Design review of a minibinder against xylose isomerase

The target, from Planctomycetota, possibly one domain of the enzyme: MNLEYAVDRLYEVGWLPMVGMELETLPDGRRYPSVLAVQREFARAGLELAIKHNLMFNCYRATWGPAGEPLDERHAADERHGTVVGACEREAAVYALAQLHEAQLRAAHSERQLASATA

The starting binder, 84 residues long: GPLRVEVIFEYDTRRGPDEIRLHSEQDRELTDDDLRRVLDELPVLAAAFRSQFGPIRRVRARITGRGFDYDDAEVERMIEDFLQ

Predicted complex (target, then binder):
Amino acid sequence: MNLEYAVDRLYEVGWLPMVGMELETLPDGRRYPSVLAVQREFARAGLELAIKHNLMFNCYRATWGPAGEPLDERHAADERHGTVVGACEREAAVYALAQLHEAQLRAAHSERQLASATA
Amino acid sequence: GPLRVEVIFEYDTRRGPDEIRLHSEQDRELTDDDLRRVLDELPVLAAAFRSQFGPIRRVRARITGRGFDYDDAEVERMIEDFLQ
């Protein structure tokens, strides 16, 4: 597991850097959002992202869900809930953002299919 | 000696890593209560990895340096049962 894989996944789900976003740079030159920028993206979606250090395994668990509700790492993943793990905060945040975008893409596809069926 | 825990999640190599390794980095004596906490967290970590990378092909666990109350095979079965 490494940050490069997380950044690959983020671009794969269609994420692109936006003007004014706080970005960091991989050794290979690719840009990815900072932890703060990721948290702002979740906030814009009405969500909250929390990242905890698991000291036993020295990994970082990122949990996200609706803002104003207690975060539940055991909640099944859906378009408003998720949990990912990374080797560092940056990796966990990037994975979480990729997961959010992937969930949004799945929801958009499902809505399109339902609209076609009812038309 | 110190209790060490390693859990390996094996994946199909088509899309992502071949495997993910979780390893305890604390080389100090751990209690049975510490081991219980590790086992209680594994379903959450497994669900996160499954959600993140898709179906897990195989889960393996290795526990070394423990006292006489458990053997590695019993702990592996316990972890695998949690992950089913």
């Amino acid at each position: 597991m490494n940050l490069e894989y997380a950044v690959d996944r983020l671009y794969e789900v269609g994420w692109l850097p936006m003007v004014g976003m706080e970005l960091e740079t991989l050794p290979d030159g690719r840009r990815y959002p900072s932890v703060l920028a990721v948290q702002r993206e979740f906030a814009r979606a009405g969500l909250e992202l929390a990242i905890k250090h698991n000291l036993m395994f020295n990994c970082y668990r990122a949990t996200w869900g609706p803002a104003g509700e207690p975060l539940d790492e055991r909640h099944a993943a859906d378009e408003r809930h998720g949990t990912v793990v990374g080797a560092c905060e940056r990796e966990a945040a990037v994975y979480a953002l990729a997961q959010l975008h992937e969930a949004q893409l799945r929801a958009a596809h499902s809505e399109r299919q339902l609209a076609s069926a009812t038309a | 000696g110190p209790l060490r825990v390693e859990v390996i999640f094996e994946y199909d190599t088509r899309r992502g890593p071949d495997e993910i390794r979780l390893h305890s980095e604390q080389d100090r004596e751990l209690t049975d209560d510490d081991l219980r906490r590790v086992l209680d967290e594994l379903p959450v970590l497994a669900a996160a990895f499954r959600s993140q990378f898709g179906p897990i092909r195989r889960v393996r666990a290795r526990i070394t340096g423990r006292g006489f109350d458990y053997d590695d095979a019993e702990v592996e079965r316990m972890i695998e049962d949690f992950l089913q």

The binder's first helix lies across target N54, M56, F57, R74 and T83 to V85, and its far end reaches target Y95 and Q99. The binder's first two strands also meet the target loop that carries M56 and F57. All structures and binding outcomes here are predictions, with no experiment behind them. Every mutation is in the binder, and each mutant is built on and compared with the incumbent, the best design so far.

1. Swapping in A48P and Q52N is predicted to make a far weaker binder. In the first helix, A48 rests on target T83 and V84, while Q52 lies against target V84 and Y95 and hydrogen-bonds to the target V85 backbone. The mutant finds no reliable placement. Proline may distort the helix, and the shorter asparagine may fall short of that bond. The starting design stays.

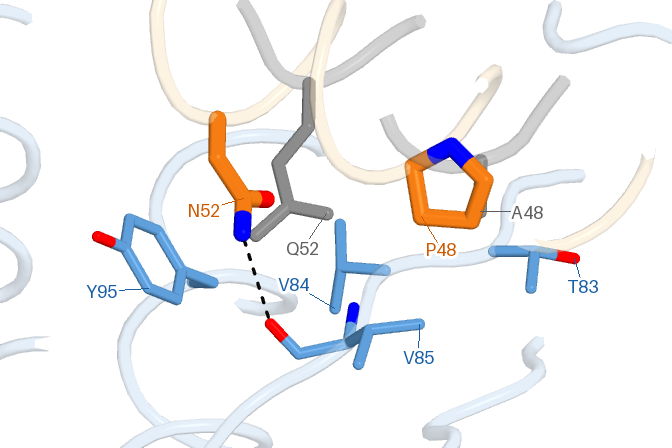
Q52N and A48P near target T83, V84, V85 and Y95, with old side chains in gray, new ones in orange and target residues in blue. Only one of the repeated predictions is pictured each time, with dashes for its possible hydrogen bonds; the description keeps to bonds found in a majority of the models.

2. G1P with L45Y tightens the predicted hold on the target. Position 1 makes no lasting contact either way. In the first helix, L45 touches only target F57, whereas tyrosine also reaches target C59, R61 and V85 and hydrogen-bonds to target N54 and R61. A ring with a polar tip plausibly suits this partly greasy, partly polar patch. Binder D40 also gains a salt bridge to target R74. This mutant becomes the incumbent.

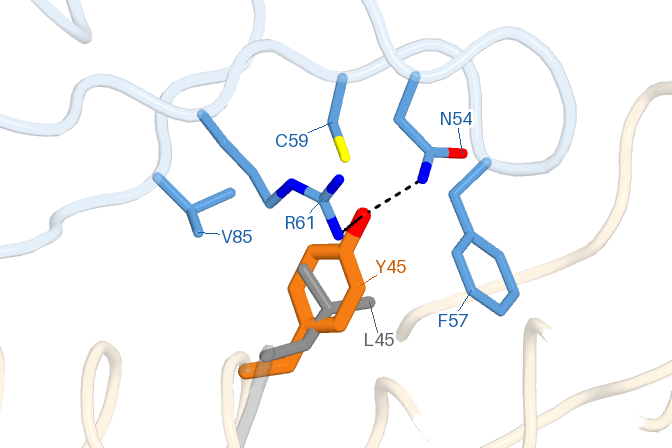
L45Y among target N54, F57, C59, R61 and V85.

3. After T13S and Y45L, the modelled interface is less stable. Loop position 13 stays clear of the target. Leucine at 45 falls back to target F57 alone, and binder D40 loses its salt bridge. Since P1 is still present, this points to tyrosine as the source of the earlier gain. The incumbent stays.

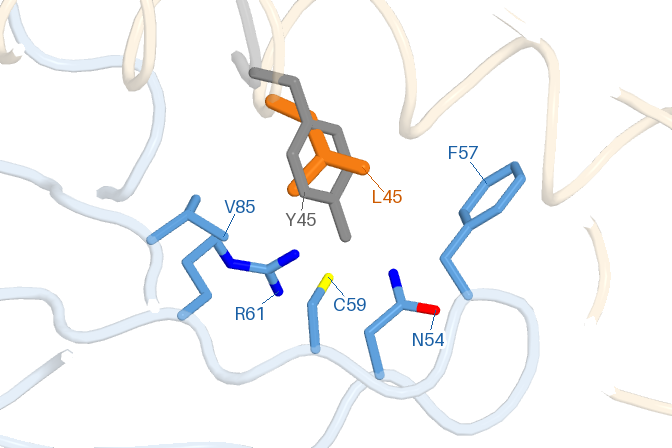
Y45L beside target N54, F57, C59, R61 and V85.

4. With L30A and F49L, the interaction is predicted to be disfavoured. Alanine loses the contact that loop residue L30 makes with target M56. In the helix, F49 covers target M1 and V85, but leucine only grazes M1. Both mutations shrink hydrophobic side chains, which probably leaves gaps, and neither is kept.

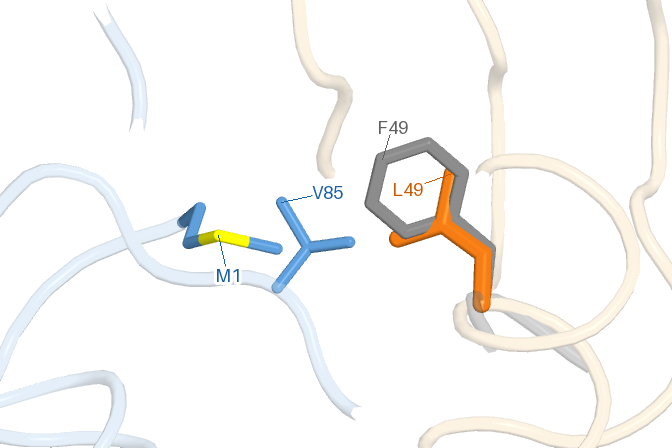
F49L near target M1 and V85.

5. The Q26I, V38I mutant shows essentially unchanged predicted binding. On the second strand, Q26 hydrogen-bonds to the target L55 backbone and touches target M56, and isoleucine does neither. Helix position 38 keeps target M56 and F57. New contacts elsewhere, including a salt bridge from binder R14 to target E12, may offset the losses. The incumbent stays.

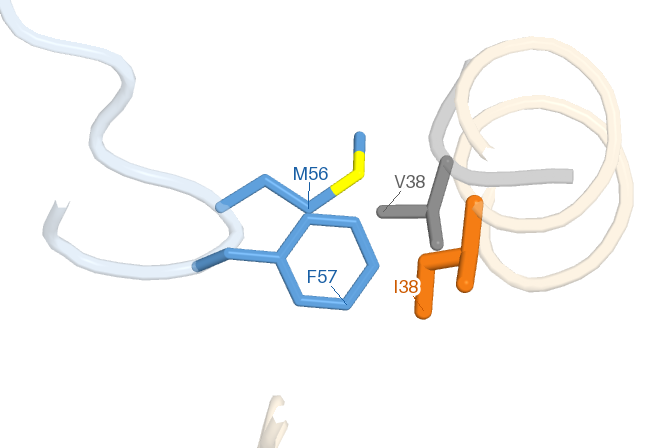
V38I against target M56 and F57.

6. Swapping in E25N and F49N should, by prediction, give a far weaker binder. E25 pairs its backbone with that of target M56, and F49 covers target M1 and V85. No dependable pose emerges. Asparagine can make the same backbone bond, so a polar group on the hydrophobic patch at 49 is the likelier cause. Neither mutation is kept.

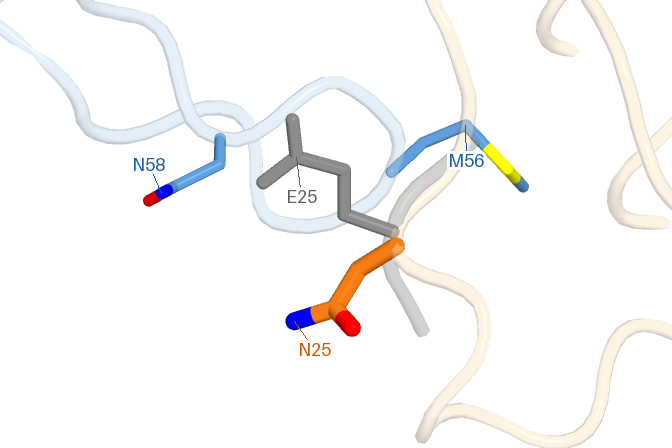
E25N near target M56 and N58.

7. L22V with D40Y leaves the predicted hold much looser. Strand position 22 still touches target F57. Tyrosine at helix position 40 keeps the backbone hydrogen bond to target R74 but trades the salt bridge for packing. Binder E25, L30 and V38 also lose contacts with the target's M56 and F57 loop, so the lost charge may be only part of the cause. The incumbent stays.

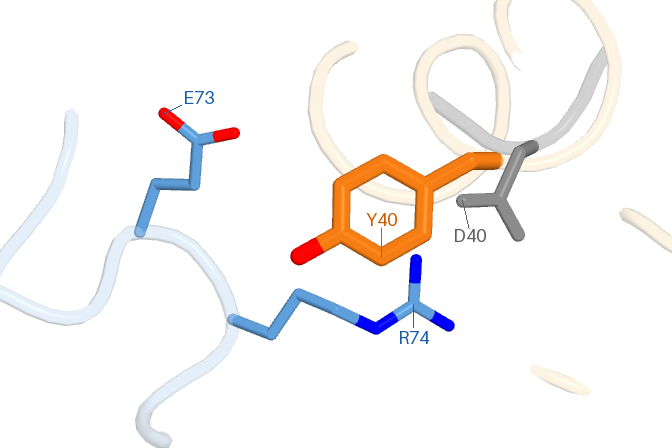
D40Y beside target E73 and R74.

8. The interface after Q26W and F49D is predicted to be far less stable. The mutant has no convincing docked position. Tryptophan may crowd target L55 and M56, where Q26 sits, and aspartate would put a charge against the hydrophobic target M1 and V85. Both mutations are dropped.

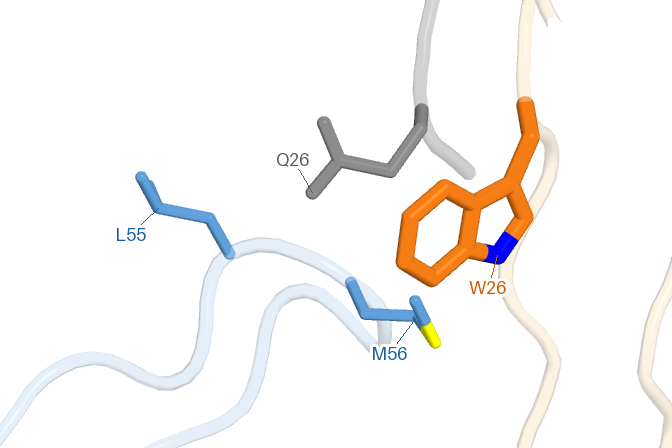
Q26W near target L55 and M56, with the mutant laid onto the earlier design's pose.

9. With E10Y and Q26L, the computed interaction is favoured. Position 10, on the first strand, has no persistent contact before or after. Leucine at 26 gives up glutamine's hydrogen bond but lies against both target L55 and M56. That hydrophobic match is a plausible explanation, though an indirect effect of Y10 cannot be excluded. This mutant becomes the incumbent.

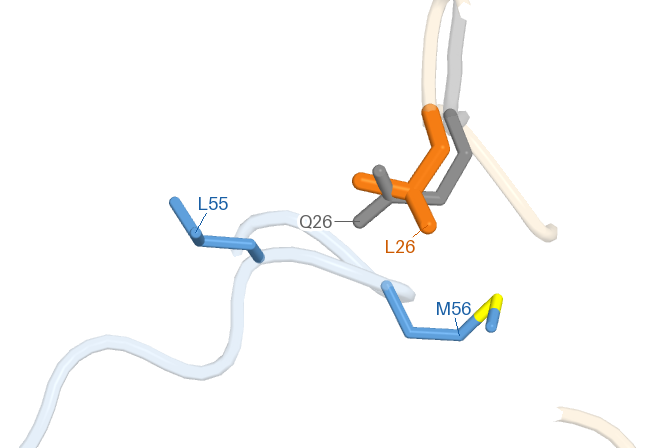
Q26L against target L55 and M56.

10. The H23R, Y45L mutant shows much poorer predicted binding. Strand position 23 only brushes target M56 and F57 as either residue. Leucine at 45 keeps target F57 but loses target N54, C59, R61 and V85. The drop exceeds that in mutant 3, so arginine may add a cost that its contacts do not reveal. The incumbent stays.

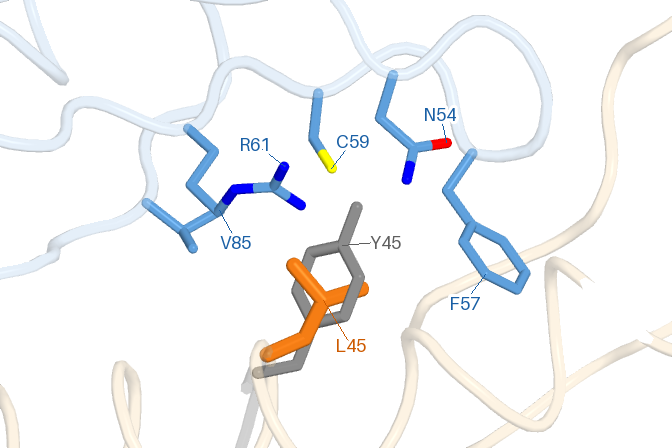
Y45L with target N54, F57, C59, R61 and V85.

11. Swapping in I20L and E41K is expected to weaken binding greatly. Strand position 20 keeps its contact with target M1. In the helix, E41 hydrogen-bonds to target N54 and forms a salt bridge with target R61. Lysine pairs with target E73 instead but sits near target R61 and R74, whose repulsion probably dominates. Neither mutation is kept.

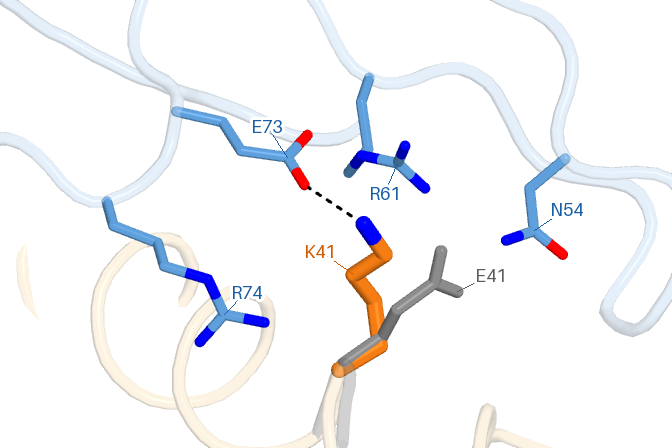
E41K among target N54, R61, E73 and R74.

12. D34P with Y45E loosens the modelled hold sharply. Proline in the first helix loses the contact of D34 with target M56. Glutamate at 45 keeps target N54, F57 and C59 and forms a salt bridge with target R61, but misses target V85. Binder E25 also lets go of target M56 and N58. The lost ring, a strained helix or both could be responsible. The incumbent stays.

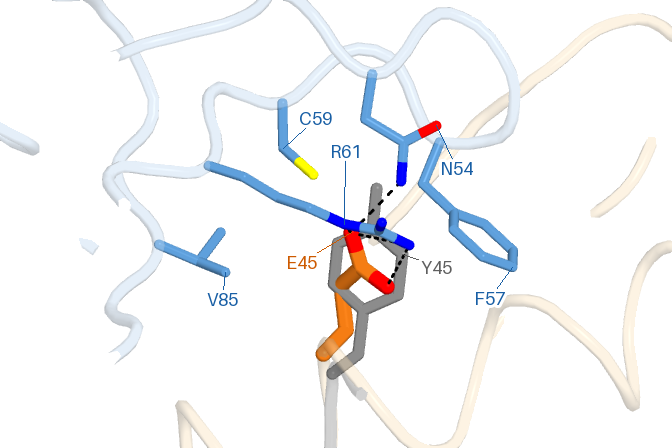
Y45E among target N54, F57, C59, R61 and V85.

13. After I20S and L26F, the predicted interface is less stable. Serine scarcely reaches target M1, which I20 rests on, and phenylalanine only skims target M56, whereas L26 contacts both target L55 and M56. The second strand seems to fit less closely, despite new salt bridges from binder R15 to target D8 and E12. Both mutations are dropped.

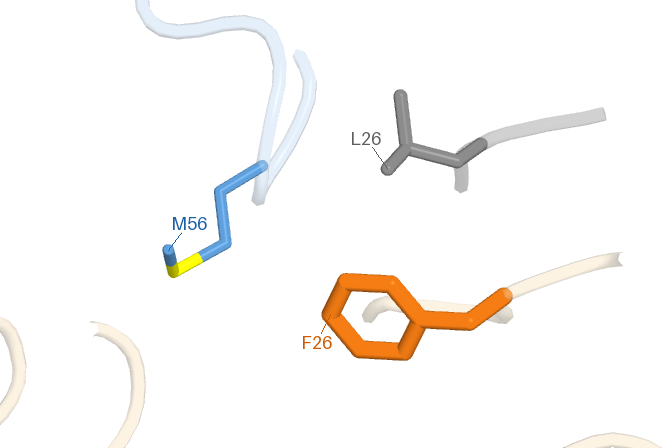
L26F near target M56, with the old binder laid onto the new pose.

14. With Y11A and R37E, the interaction is predicted to be favoured. Strand position 11 stays off the target, and helix position 37 goes from no regular contact to grazing target M56. These contacts do not explain the gain. The sheet seems to resettle: binder L3 and V5 now meet target M56 and binder V7 meets target F57, while binder E25 releases target M56 and N58. This mutant becomes the incumbent.

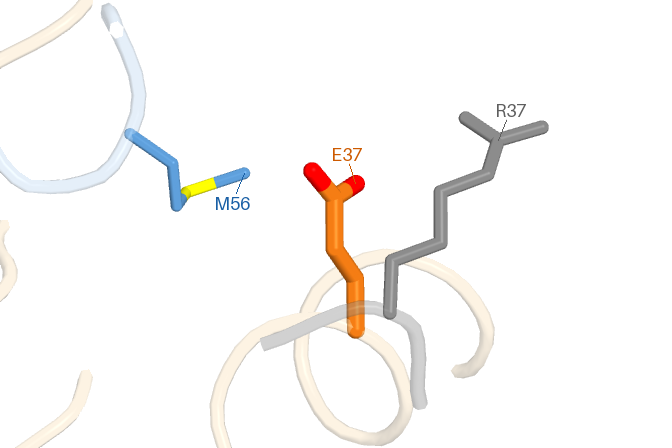
R37E near target M56.

15. The L26Q, Y45L mutant shows about the same predicted binding. Glutamine at 26 only brushes target L55 and M56. Leucine at 45 loses target N54, C59 and R61, but this time holds target V85 as well as F57. That contact, or the resettled sheet, may cushion the loss, so the advantage of tyrosine appears to depend on its surroundings. The incumbent stays.

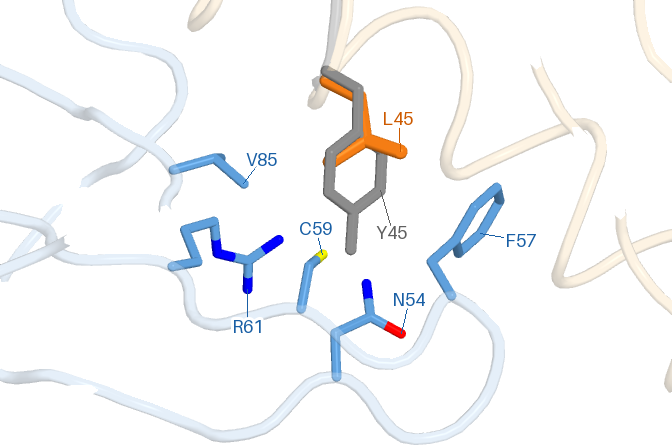
Y45L near target N54, F57, C59, R61 and V85.

16. Swapping in S24A and F82Y gives a far weaker predicted binder. On the second strand, alanine replaces serine's hydrogen bond to the target M56 backbone with packing on target M56 and F57. In the second helix, F82 lies against target E73 and R74 and bonds to R74 through its backbone, but tyrosine disengages. Binder L3, V5 and V7 lose their contacts too. Either mutation could be the cause, and neither is kept.

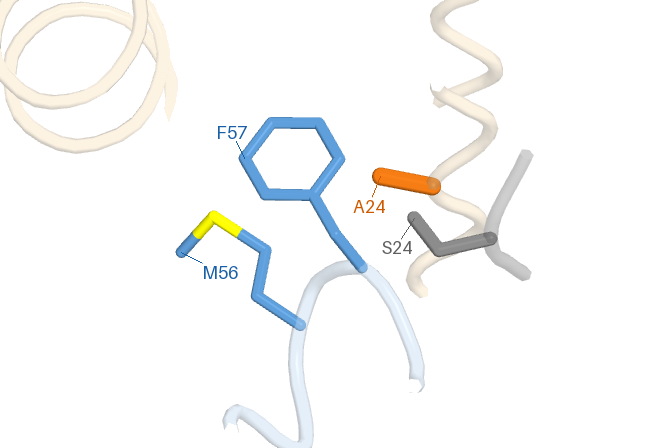
S24A beside target M56 and F57, with the old binder laid onto the new pose.

17. Y45W with L83M leaves the computed hold much looser. Tryptophan touches the same target residues as tyrosine but makes no hydrogen bond to target N54. Near the binder's C-terminus, methionine keeps target A76 and loses target R74. Because leucine also lacks the N54 bond and is tolerated in mutant 15, excess bulk or the change at 83 is the likelier cause. The incumbent stays.

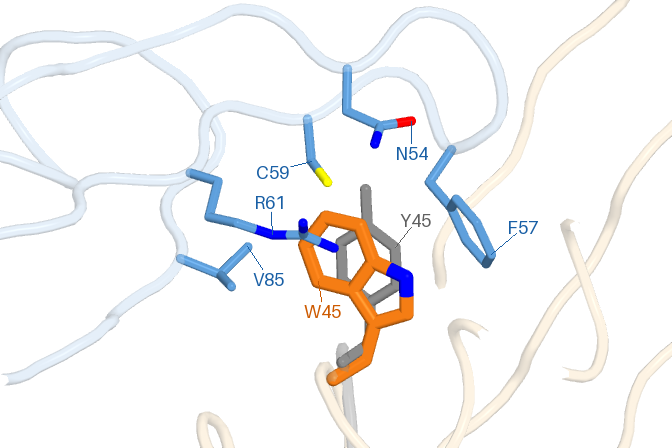
Y45W among target N54, F57, C59, R61 and V85.

18. The interface after H23R and E41F is predicted to be far less stable. Arginine loses the backbone hydrogen bond from H23 to target N58. Phenylalanine at 41 lies against target R61 and R74 but gives up the salt bridge to R61 and the contact with target F57. The first strand also withdraws from target M56 and F57. Each position has figured in an earlier large drop, so both are suspect. The incumbent stays.

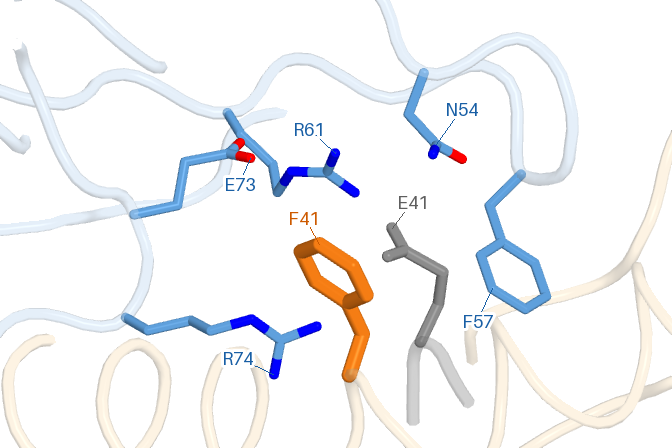
E41F among target N54, F57, R61, E73 and R74.

The best design is mutant 14, which carries G1P, E10Y, Y11A, Q26L, R37E and L45Y. Its interface is modelled with confidence, and its predicted binding is far better than that of the start.

Final sequence: PPLRVEVIFYADTRRGPDEIRLHSELDRELTDDDLREVLDELPVYAAAFRSQFGPIRRVRARITGRGFDYDDAEVERMIEDFLQ

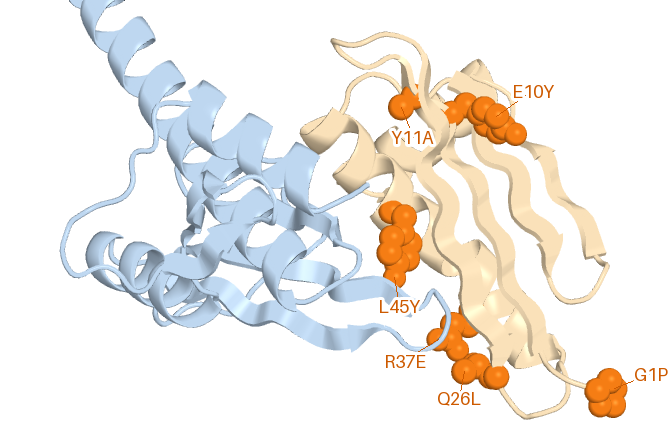
The whole final complex, with the target in pale blue, the binder in pale orange and side chains that differ from the start as orange spheres.

The predictions favour hydrophobic cover for target M56 and F57, supplied by binder L3, V5, V7, L22, L26, V38 and L42, with hydrogen bonds from binder H23 and S24 alongside. Along the first helix, they favour an acid at 41 facing target R61, phenylalanine at 49 over target M1 and V85, and tyrosine at 45 spanning target N54 to V85, although leucine there can suffice in one background. Binder A48 and Q52 against target T83 to V85, and binder F82 and L83 around target R74, also look worth keeping.

Mutations come in pairs here, so individual blame remains an inference. The predictions argue against prolines in the first helix, lysine or phenylalanine at 41, tyrosine at 40, smaller or polar residues at 49, tryptophan or glutamate at 45, arginine at 23 and large aromatics at 26.